Scientist: The target is a bacterial type II toxin-antitoxin system RelE/ParE family toxin: MSNLPPTLTVKFFRTESGNEPVREWLIDLPRDDRKAVGTDIKTVQFGWPIGMPVVRKMEPDLWEVRIDLKEKIARVLFTVEARTMVLLHGFIKKSEKTPASDLETARQRKAALKRKR

The starting nanobody, numbered sequentially along its chain, is: QVQLVESGGGLVQAGGSLRLSCAASGRTSSIAKSAWFRRAPGKEREFVAAIKYSRGKLYYTDSVKGRFTISRDHAKNTVSLQMNSLRPEDTAVYYCAAFAGGDDDDLFYPSWGQGTRVTVSA

Predicted starting complex, target first:
Amino acid sequence: MSNLPPTLTVKFFRTESGNEPVREWLIDLPRDDRKAVGTDIKTVQFGWPIGMPVVRKMEPDLWEVRIDLKEKIARVLFTVEARTMVLLHGFIKKSEKTPASDLETARQRKAALKRKR
Amino acid sequence: QVQLVESGGGLVQAGGSLRLSCAASGRTSSIAKSAWFRRAPGKEREFVAAIKYSRGKLYYTDSVKGRFTISRDHAKNTVSLQMNSLRPEDTAVYYCAAFAGGDDDDLFYPSWGQGTRVTVSA
């Protein structure tokens, strides 16, 4: 009863070599930051579809989880396919605008995911 | 483990107000974030509001911003949702969720209450 099902399944994007960049990024975060990122990902998982201020749509099939940490800002870029939230790229934001390099990393991983289907 | 109990739902006319409460018990010191979600008949669950405990930061979905206020009473382990200027489209079962920070690195599932029904008549 107290365990309602999630709206989405969550998966980490996996490279051809088997690495999961978002999982590795999370492990490298300080523990409290990792927990905050995790709880915000869970908010999206259980509340999808969801918009601002929690999720920004960046472009078709690419969204950004907006995570406020104690003294910094984190972002997790993701796509949704068949009720699966695939975590593509996580980073610490240095400015208000998502850097072009982080967007491009997420785009390349999204494209790689779609080709593997 | 955290147990949540919602209260305060009911029938109200459009333009009216309700205050929902979410009382937490159990391992409440591990809670890092609380949120309200709602599910209208025939629709999927949607996010309403959240409060992060570390800095008290508040989040609202656009359709409720300016009308709903989430707040926390740390001493009583209670999170509330004040709902003003209610509209028929706010009719839903409202669920409280608590996101606990545990010791393992797996993504944590929230604890949920049973839900409290809000009906807003035209």
């Amino acid at each position: 009863m107290s365990n309602l099902p999630p709206t989405l399944t969550v998966k980490f994007f996996r490279t051809e070599s088997g690495n999961e960049p978002v999982r590795e990024w999370l492990i490298d975060l300080p523990r409290d930051d990792r927990k905050a990122v995790g709880t915000d990902i869970k908010t999206v998982q259980f509340g999808w579809p969801i918009g601002m201020p929690v999720v920004r749509k960046m472009e078709p099939d690419l969204w950004e989880v907006r995570i406020d940490l104690k003294e910094k800002i984190a972002r997790v870029l993701f796509t949704v396919e068949a009720r699966t939230m695939v975590l593509l790229h996580g980073f610490i934001k240095k400015s208000e605008k998502t850097p072009a390099s982080d967007l491009e990393t997420a785009r390349q991983r999204k494209a790689a995911l779609k080709r593997k289907r | 483990q955290v147990q949540l109990v919602e209260s305060g739902g009911g029938l109200v006319q459009a333009g009216g107000s309700l205050r929902l409460s979410c009382a937490a018990s159990g391992r409440t010191s591990s809670i890092a974030k609380s949120a309200w979600f709602r599910r209208a008949p025939g629709k999927e669950r949607e996010f309403v509001a959240a409060i992060k405990y570390s800095r008290g930061k508040l989040y609202y979905t656009d359709s409720v911003k300016g009308r709903f206020t989430i707040s926390r009473d740390h001493a009583k382990n209670t999170v509330s949702l004040q709902m003003n200027s209610l509209r028929p489209e706010d009719t839903a079962v409202y669920y409280c969720a608590a996101f606990a920070g545990g010791d393992d690195d797996d993504l944590f599932y929230p604890s949920w209450g049973q839900g409290t029904r809000v009906t807003v008549s035209a």

Colleague: Every structure and outcome here is predicted, and nothing is measured.

Scientist: Does binding rise after K33R, R55G and F108L in the nanobody?

Colleague: No, it is predicted to fall. Originally, CDR1's K33 forms a salt bridge with target D40 and a hydrogen bond with target T43. CDR2's R55 bonds to the backbone of target K70, and CDR3's F108 grazes target K35 and K42. The candidate has no reliable bound model, so contacts can't explain the decline.

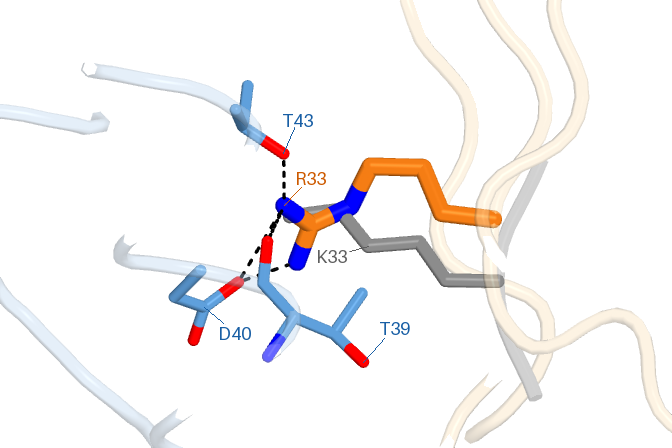
K33R is shown with the old side chain gray, the new one orange, and target T39, D40 and T43 blue. The close-ups each come from a single predicted structure, whose polar contacts are dashed; the text follows the consensus of the predictions, so the two can differ.

Scientist: I'm tempted to drop G101Y. Would that mean missing a better binder?

Colleague: No, on this baseline predicted binding declines. G101 in CDR3 only brushes target K35. Tyrosine adds bulk and restricts the backbone, but its placement is too uncertain to show whether either matters.

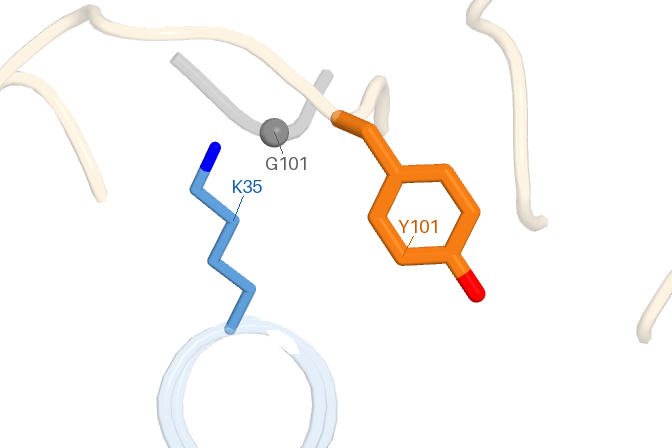
G101Y is shown beside target K35.

Scientist: Would K33L, K52R and L107S make it bind any differently from the baseline?

Colleague: Yes, more weakly, by prediction. Binder K33 and K52 both pair with target D40, while binder L107 rests against target V10 and K42. Leucine removes a positive charge and serine removes hydrophobic surface, but without a dependable structure the cause stays open.

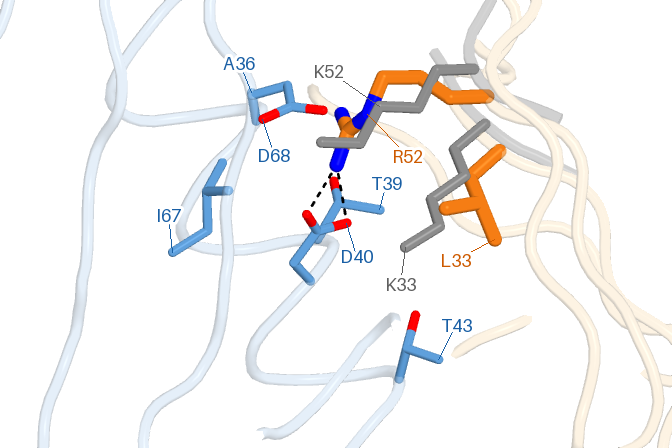
K52R and K33L appear with target residues including D40, T43 and D68.

Scientist: Tell me whether binding rises after K33R, K52H and Y59N.

Colleague: No, computed binding falls, so the starting design remains the baseline. Both lysines facing target D40 change, as does CDR2's Y59, which lies against target P53 and hydrogen-bonds to target D68. Histidine and asparagine may be too short for those contacts, though the new complex can't be modelled with confidence.

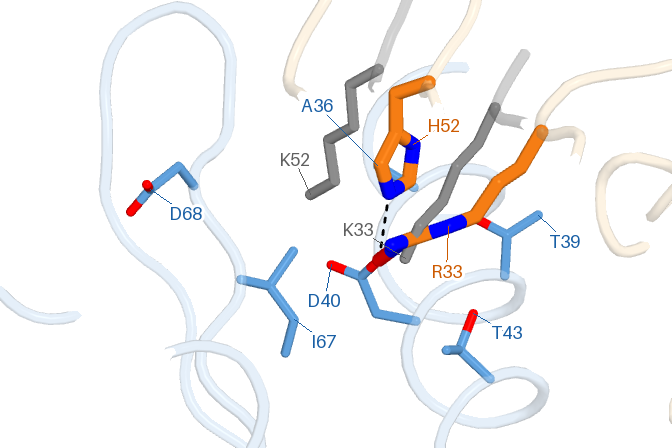
K33R and K52H appear near target D40, T43 and D68.

Scientist: Would skipping A32D, K33Q and P110V lose a better binder?

Colleague: Yes, keep them; the candidate is predicted to bind better and becomes the baseline. In CDR1, D32 forms a salt bridge with target K35, where alanine had no lasting contact. Q33 gives up the bridge to target D40 but still bonds to target T43 and settles against target T39. CDR3's V110 covers target F46, as proline did. Binder K52 loses its bond to target D68's backbone, and binder Y109 leaves target F46. The new CDR1 contacts may outweigh those losses, but no substitution is isolated.

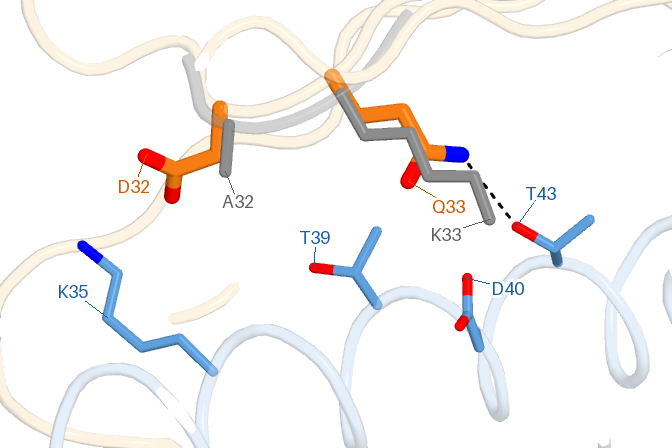
K33Q and A32D are shown with target K35, T39, D40 and T43.

Scientist: Would F99D, D103E and D105E, all in CDR3, change binding?

Colleague: No, predicted binding is essentially unchanged, so the baseline stays. Binder F99 lies across target T39, K42 and T43, whereas aspartate keeps only T39. E103 preserves the salt bridge to target R31, and position 105 still lacks a stable partner. Binder L107 and F108 gain contacts while binder D32, Q33 and K57 lose some, which may even out.

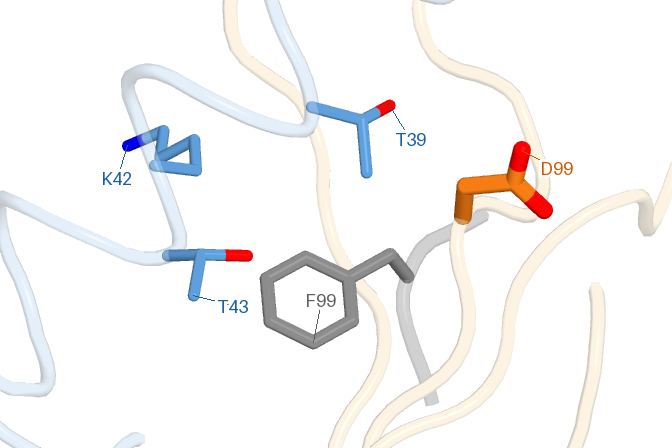
F99D is shown with target T39, K42 and T43.

Scientist: Does binding rise with K52R, R55G and D105E?

Colleague: No, it stays flat in the predictions, and none is adopted. R52 keeps lysine's salt bridge to target D40, G55 loses arginine's hydrogen bond to the backbone of target D68, and E105 makes no lasting contact. These could be individually neutral or could cancel.

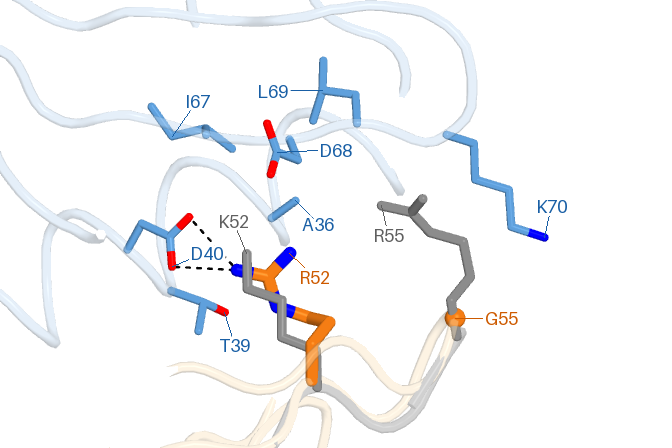
K52R and R55G appear with target residues including D40, D68 and K70.

Scientist: If I drop Q33L, K52H and G102E, do I miss a better binder?

Colleague: No, drop them; binding is expected to decline. L33 still touches target T39, but its side chain can't hydrogen-bond to target T43. H52, shorter than lysine and mostly neutral, hardly reaches target D40. CDR3's E102 only skims target K35, where glycine had no partner. The lost polar contacts may be responsible, although framework contacts shift too.

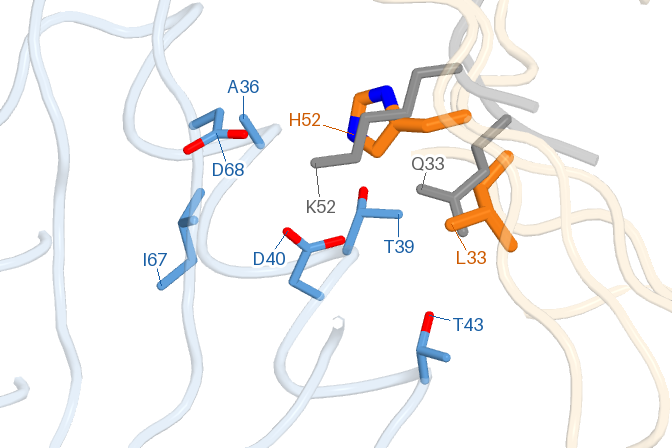
Q33L and K52H are drawn near target T39, D40 and T43.

Scientist: Would D105E alone bind any differently?

Colleague: No, the prediction is about the same, and the baseline keeps aspartate. Glutamate carries the same charge slightly farther, going from no stable contact to a faint touch on target R23 and L26, apparently too little to matter.

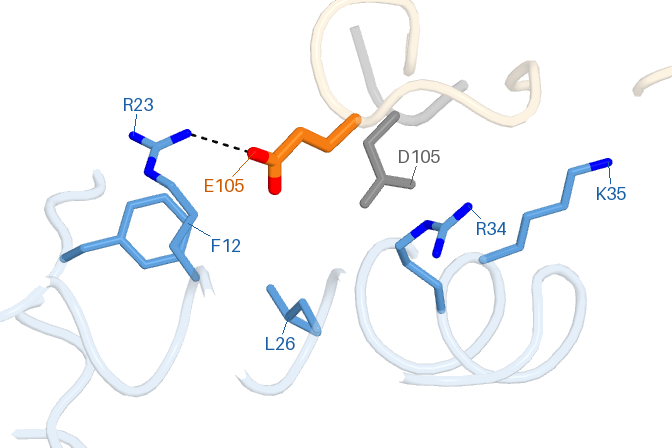
D105E is shown with target residues including R23, L26 and R34.

Scientist: Does R55Q raise binding?

Colleague: No, computed binding stays level, so R55 remains. Glutamine makes the same hydrogen bond to target D68's backbone, suggesting that a neutral donor can do this job on this baseline.

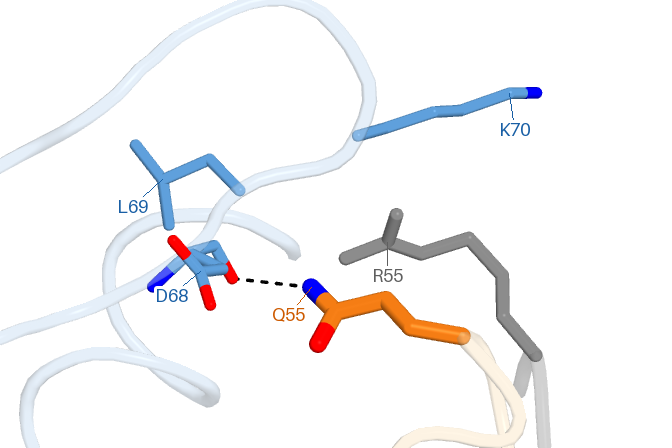
R55Q is shown beside target D68, L69 and K70.

Scientist: I'm inclined to leave out F99W, F108L and V110L. Would I miss an improvement?

Colleague: No, predicted binding declines. These CDR3 residues cover a target helix: binder F99 on its T39, K42 and T43, F108 on its K35, G38 and K42, and V110 on its F46. Resizing them together may spoil the fit, but there is no trustworthy bound structure to confirm that.

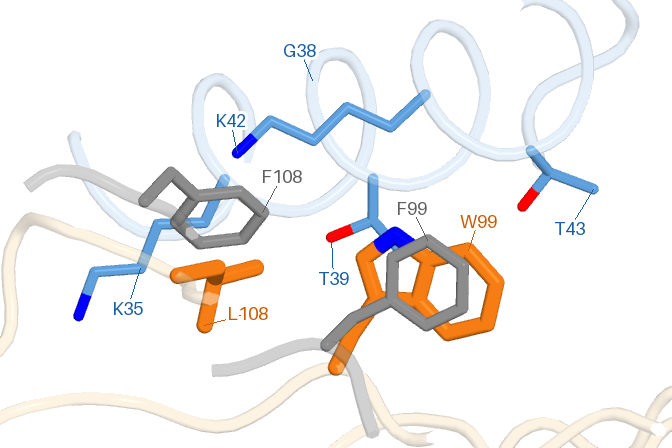
F108L and F99W appear with target K35, G38, T39, K42 and T43.

Scientist: Would K52R by itself make any difference?

Colleague: Yes, it is predicted to bind more strongly and joins the baseline. Arginine keeps the salt bridge to target D40 and adds packing against target T39, plausibly through its broader, flatter end, although binder D32 loses its bridge to target K35. Since D105E alone is neutral, R55G may have masked this gain earlier.

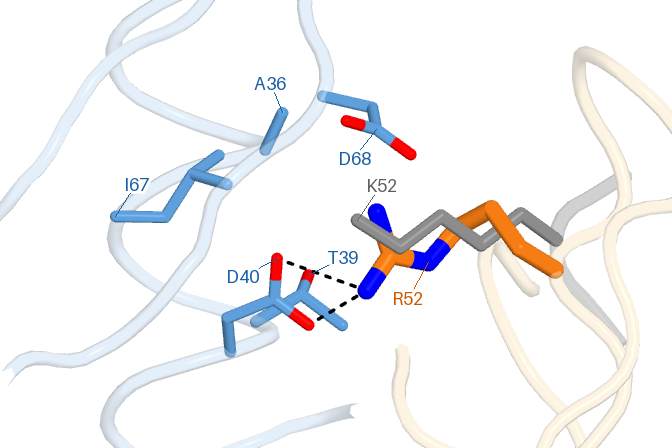
K52R is shown with target residues including A36, T39 and D40.

Scientist: Does binding rise after G101Y on this baseline?

Colleague: Yes, predicted binding rises, and Y101 is carried forward. Where glycine scarcely met target K35, tyrosine lies against it and hydrogen-bonds to its backbone. A ring suits lysine's long hydrocarbon stem. The same substitution hurts the starting design, so its value seems to depend on the substitutions adopted since.

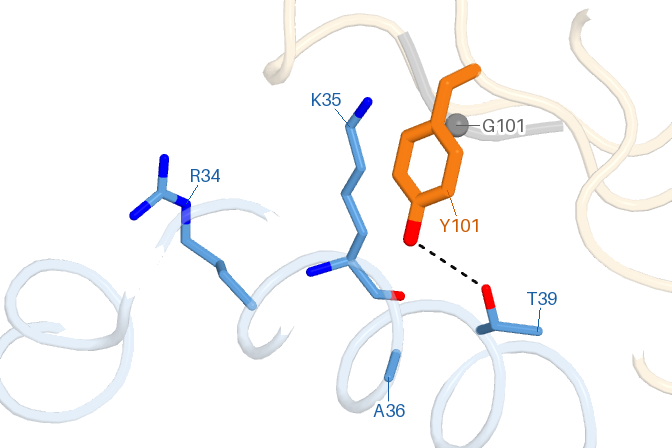
G101Y is shown with target R34, K35, A36 and T39.

Scientist: Suppose I drop R52I, Y101W and F108T. Is a better binder lost?

Colleague: No, drop them; predicted binding falls sharply. I52 loses the salt bridge to target D40 and the packing on target T39, though binder R55 picks up D40. W101 stays against target K35 but loses the backbone bond. T108 only grazes target K42, where phenylalanine covered both it and T39. Any of these losses could contribute.

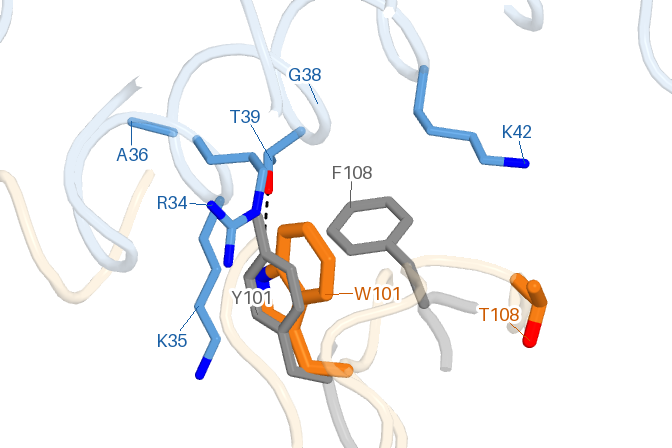
F108T and Y101W appear with target residues including K35, T39 and K42.

Scientist: Would K57R, F99I and D105E leave it binding any differently?

Colleague: Yes, far more weakly, according to the prediction. CDR2's R57 keeps lysine's packing and salt bridge with target D68. E105 keeps the bridges to target R31 and R34 that aspartate makes on this baseline. I99 holds target K42 but trades target T43 for T39, which binder F108 stops touching. Branched isoleucine might disturb that packing, but such modest shifts don't explain so large a fall.

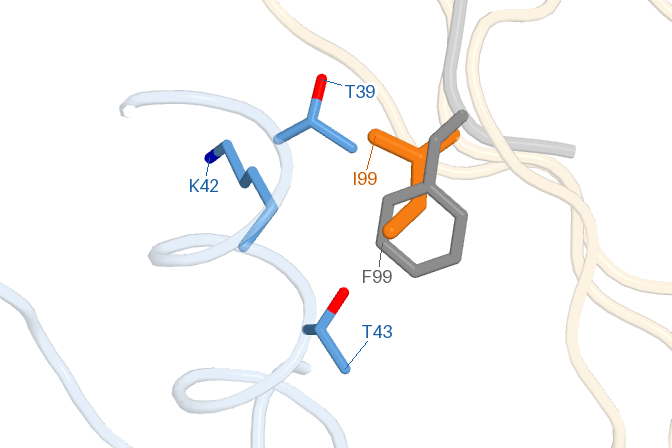
F99I is shown with target T39, K42 and T43.

Scientist: Tell me whether binding rises after R52N, K57R and F108L.

Colleague: Yes, it is predicted to rise, and all three are kept. N52 gives up target D40 and hardly touches target T39, to which binder D32 also loses a hydrogen bond. However, binder R55 now bridges to target D40, rests on target A36 and bonds to target D68's backbone. R57 retains target D68, and L108 still covers target T39 and K42.

A smaller residue at 52 may make room for R55. That handover of D40 also occurs in the much poorer isoleucine candidate, so it can't be sufficient, and no single substitution earns the credit.

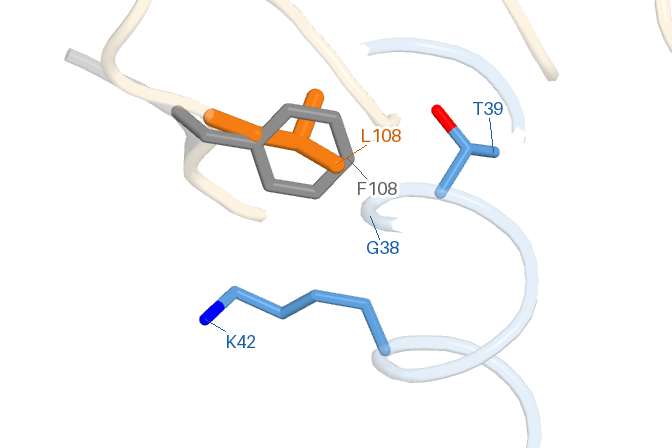
F108L is shown with target G38, T39 and K42.

Scientist: Which design is best overall?

Colleague: That candidate, carrying A32D, K33Q, K52N, K57R, G101Y, F108L and P110V relative to the start. It is predicted to bind far better than the starting design, with a confidently modelled interface: QVQLVESGGGLVQAGGSLRLSCAASGRTSSIDQSAWFRRAPGKEREFVAAINYSRGRLYYTDSVKGRFTISRDHAKNTVSLQMNSLRPEDTAVYYCAAFAYGDDDDLLYVSWGQGTRVTVSA

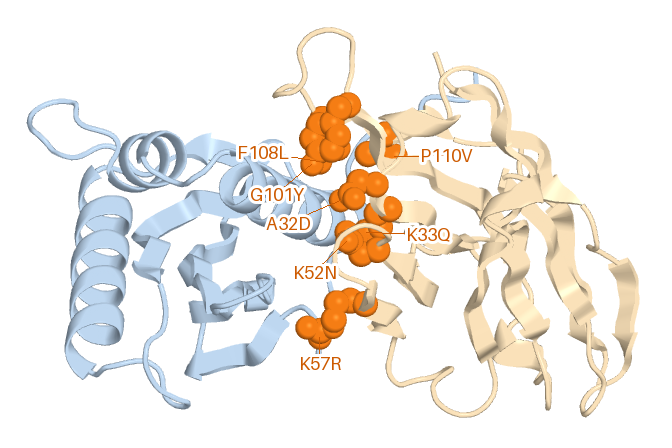
The whole final complex shows the target in pale blue, the binder in pale orange and the side chains that differ from the start as orange spheres.

Scientist: What does this target want from a binder?

Colleague: The predictions favor close packing along the target helix from K35 to F46, supported by hydrogen bonds. Binder Q33 bonds to target T43, and binder Y101 bonds to target K35's backbone and to T39, though tyrosine helps only in the later background. Hydrophobic F99, L108 and V110 on the binder cover the same helix.

They also favor positive side chains facing target D40 and D68, supplied by binder R55 and R57. Arginine at 52 is another way to reach D40. Conversely, binder D106 pairs with target R31 and R34, and binder E44 with target R83. The unchanged framework contributes aromatics: F37 and W112 on target F46, F47 on target T43 and I50, and Y95 on target L4.

The predictions disfavor combinations that strip the hydrogen bonds at binder positions 33 or 101, put histidine or isoleucine at 52, shrink 108 to threonine, or put isoleucine or tryptophan at 99. Those warnings all come from grouped substitutions, and a candidate with aspartate at 99 holds level, so each is best judged alongside its neighbors.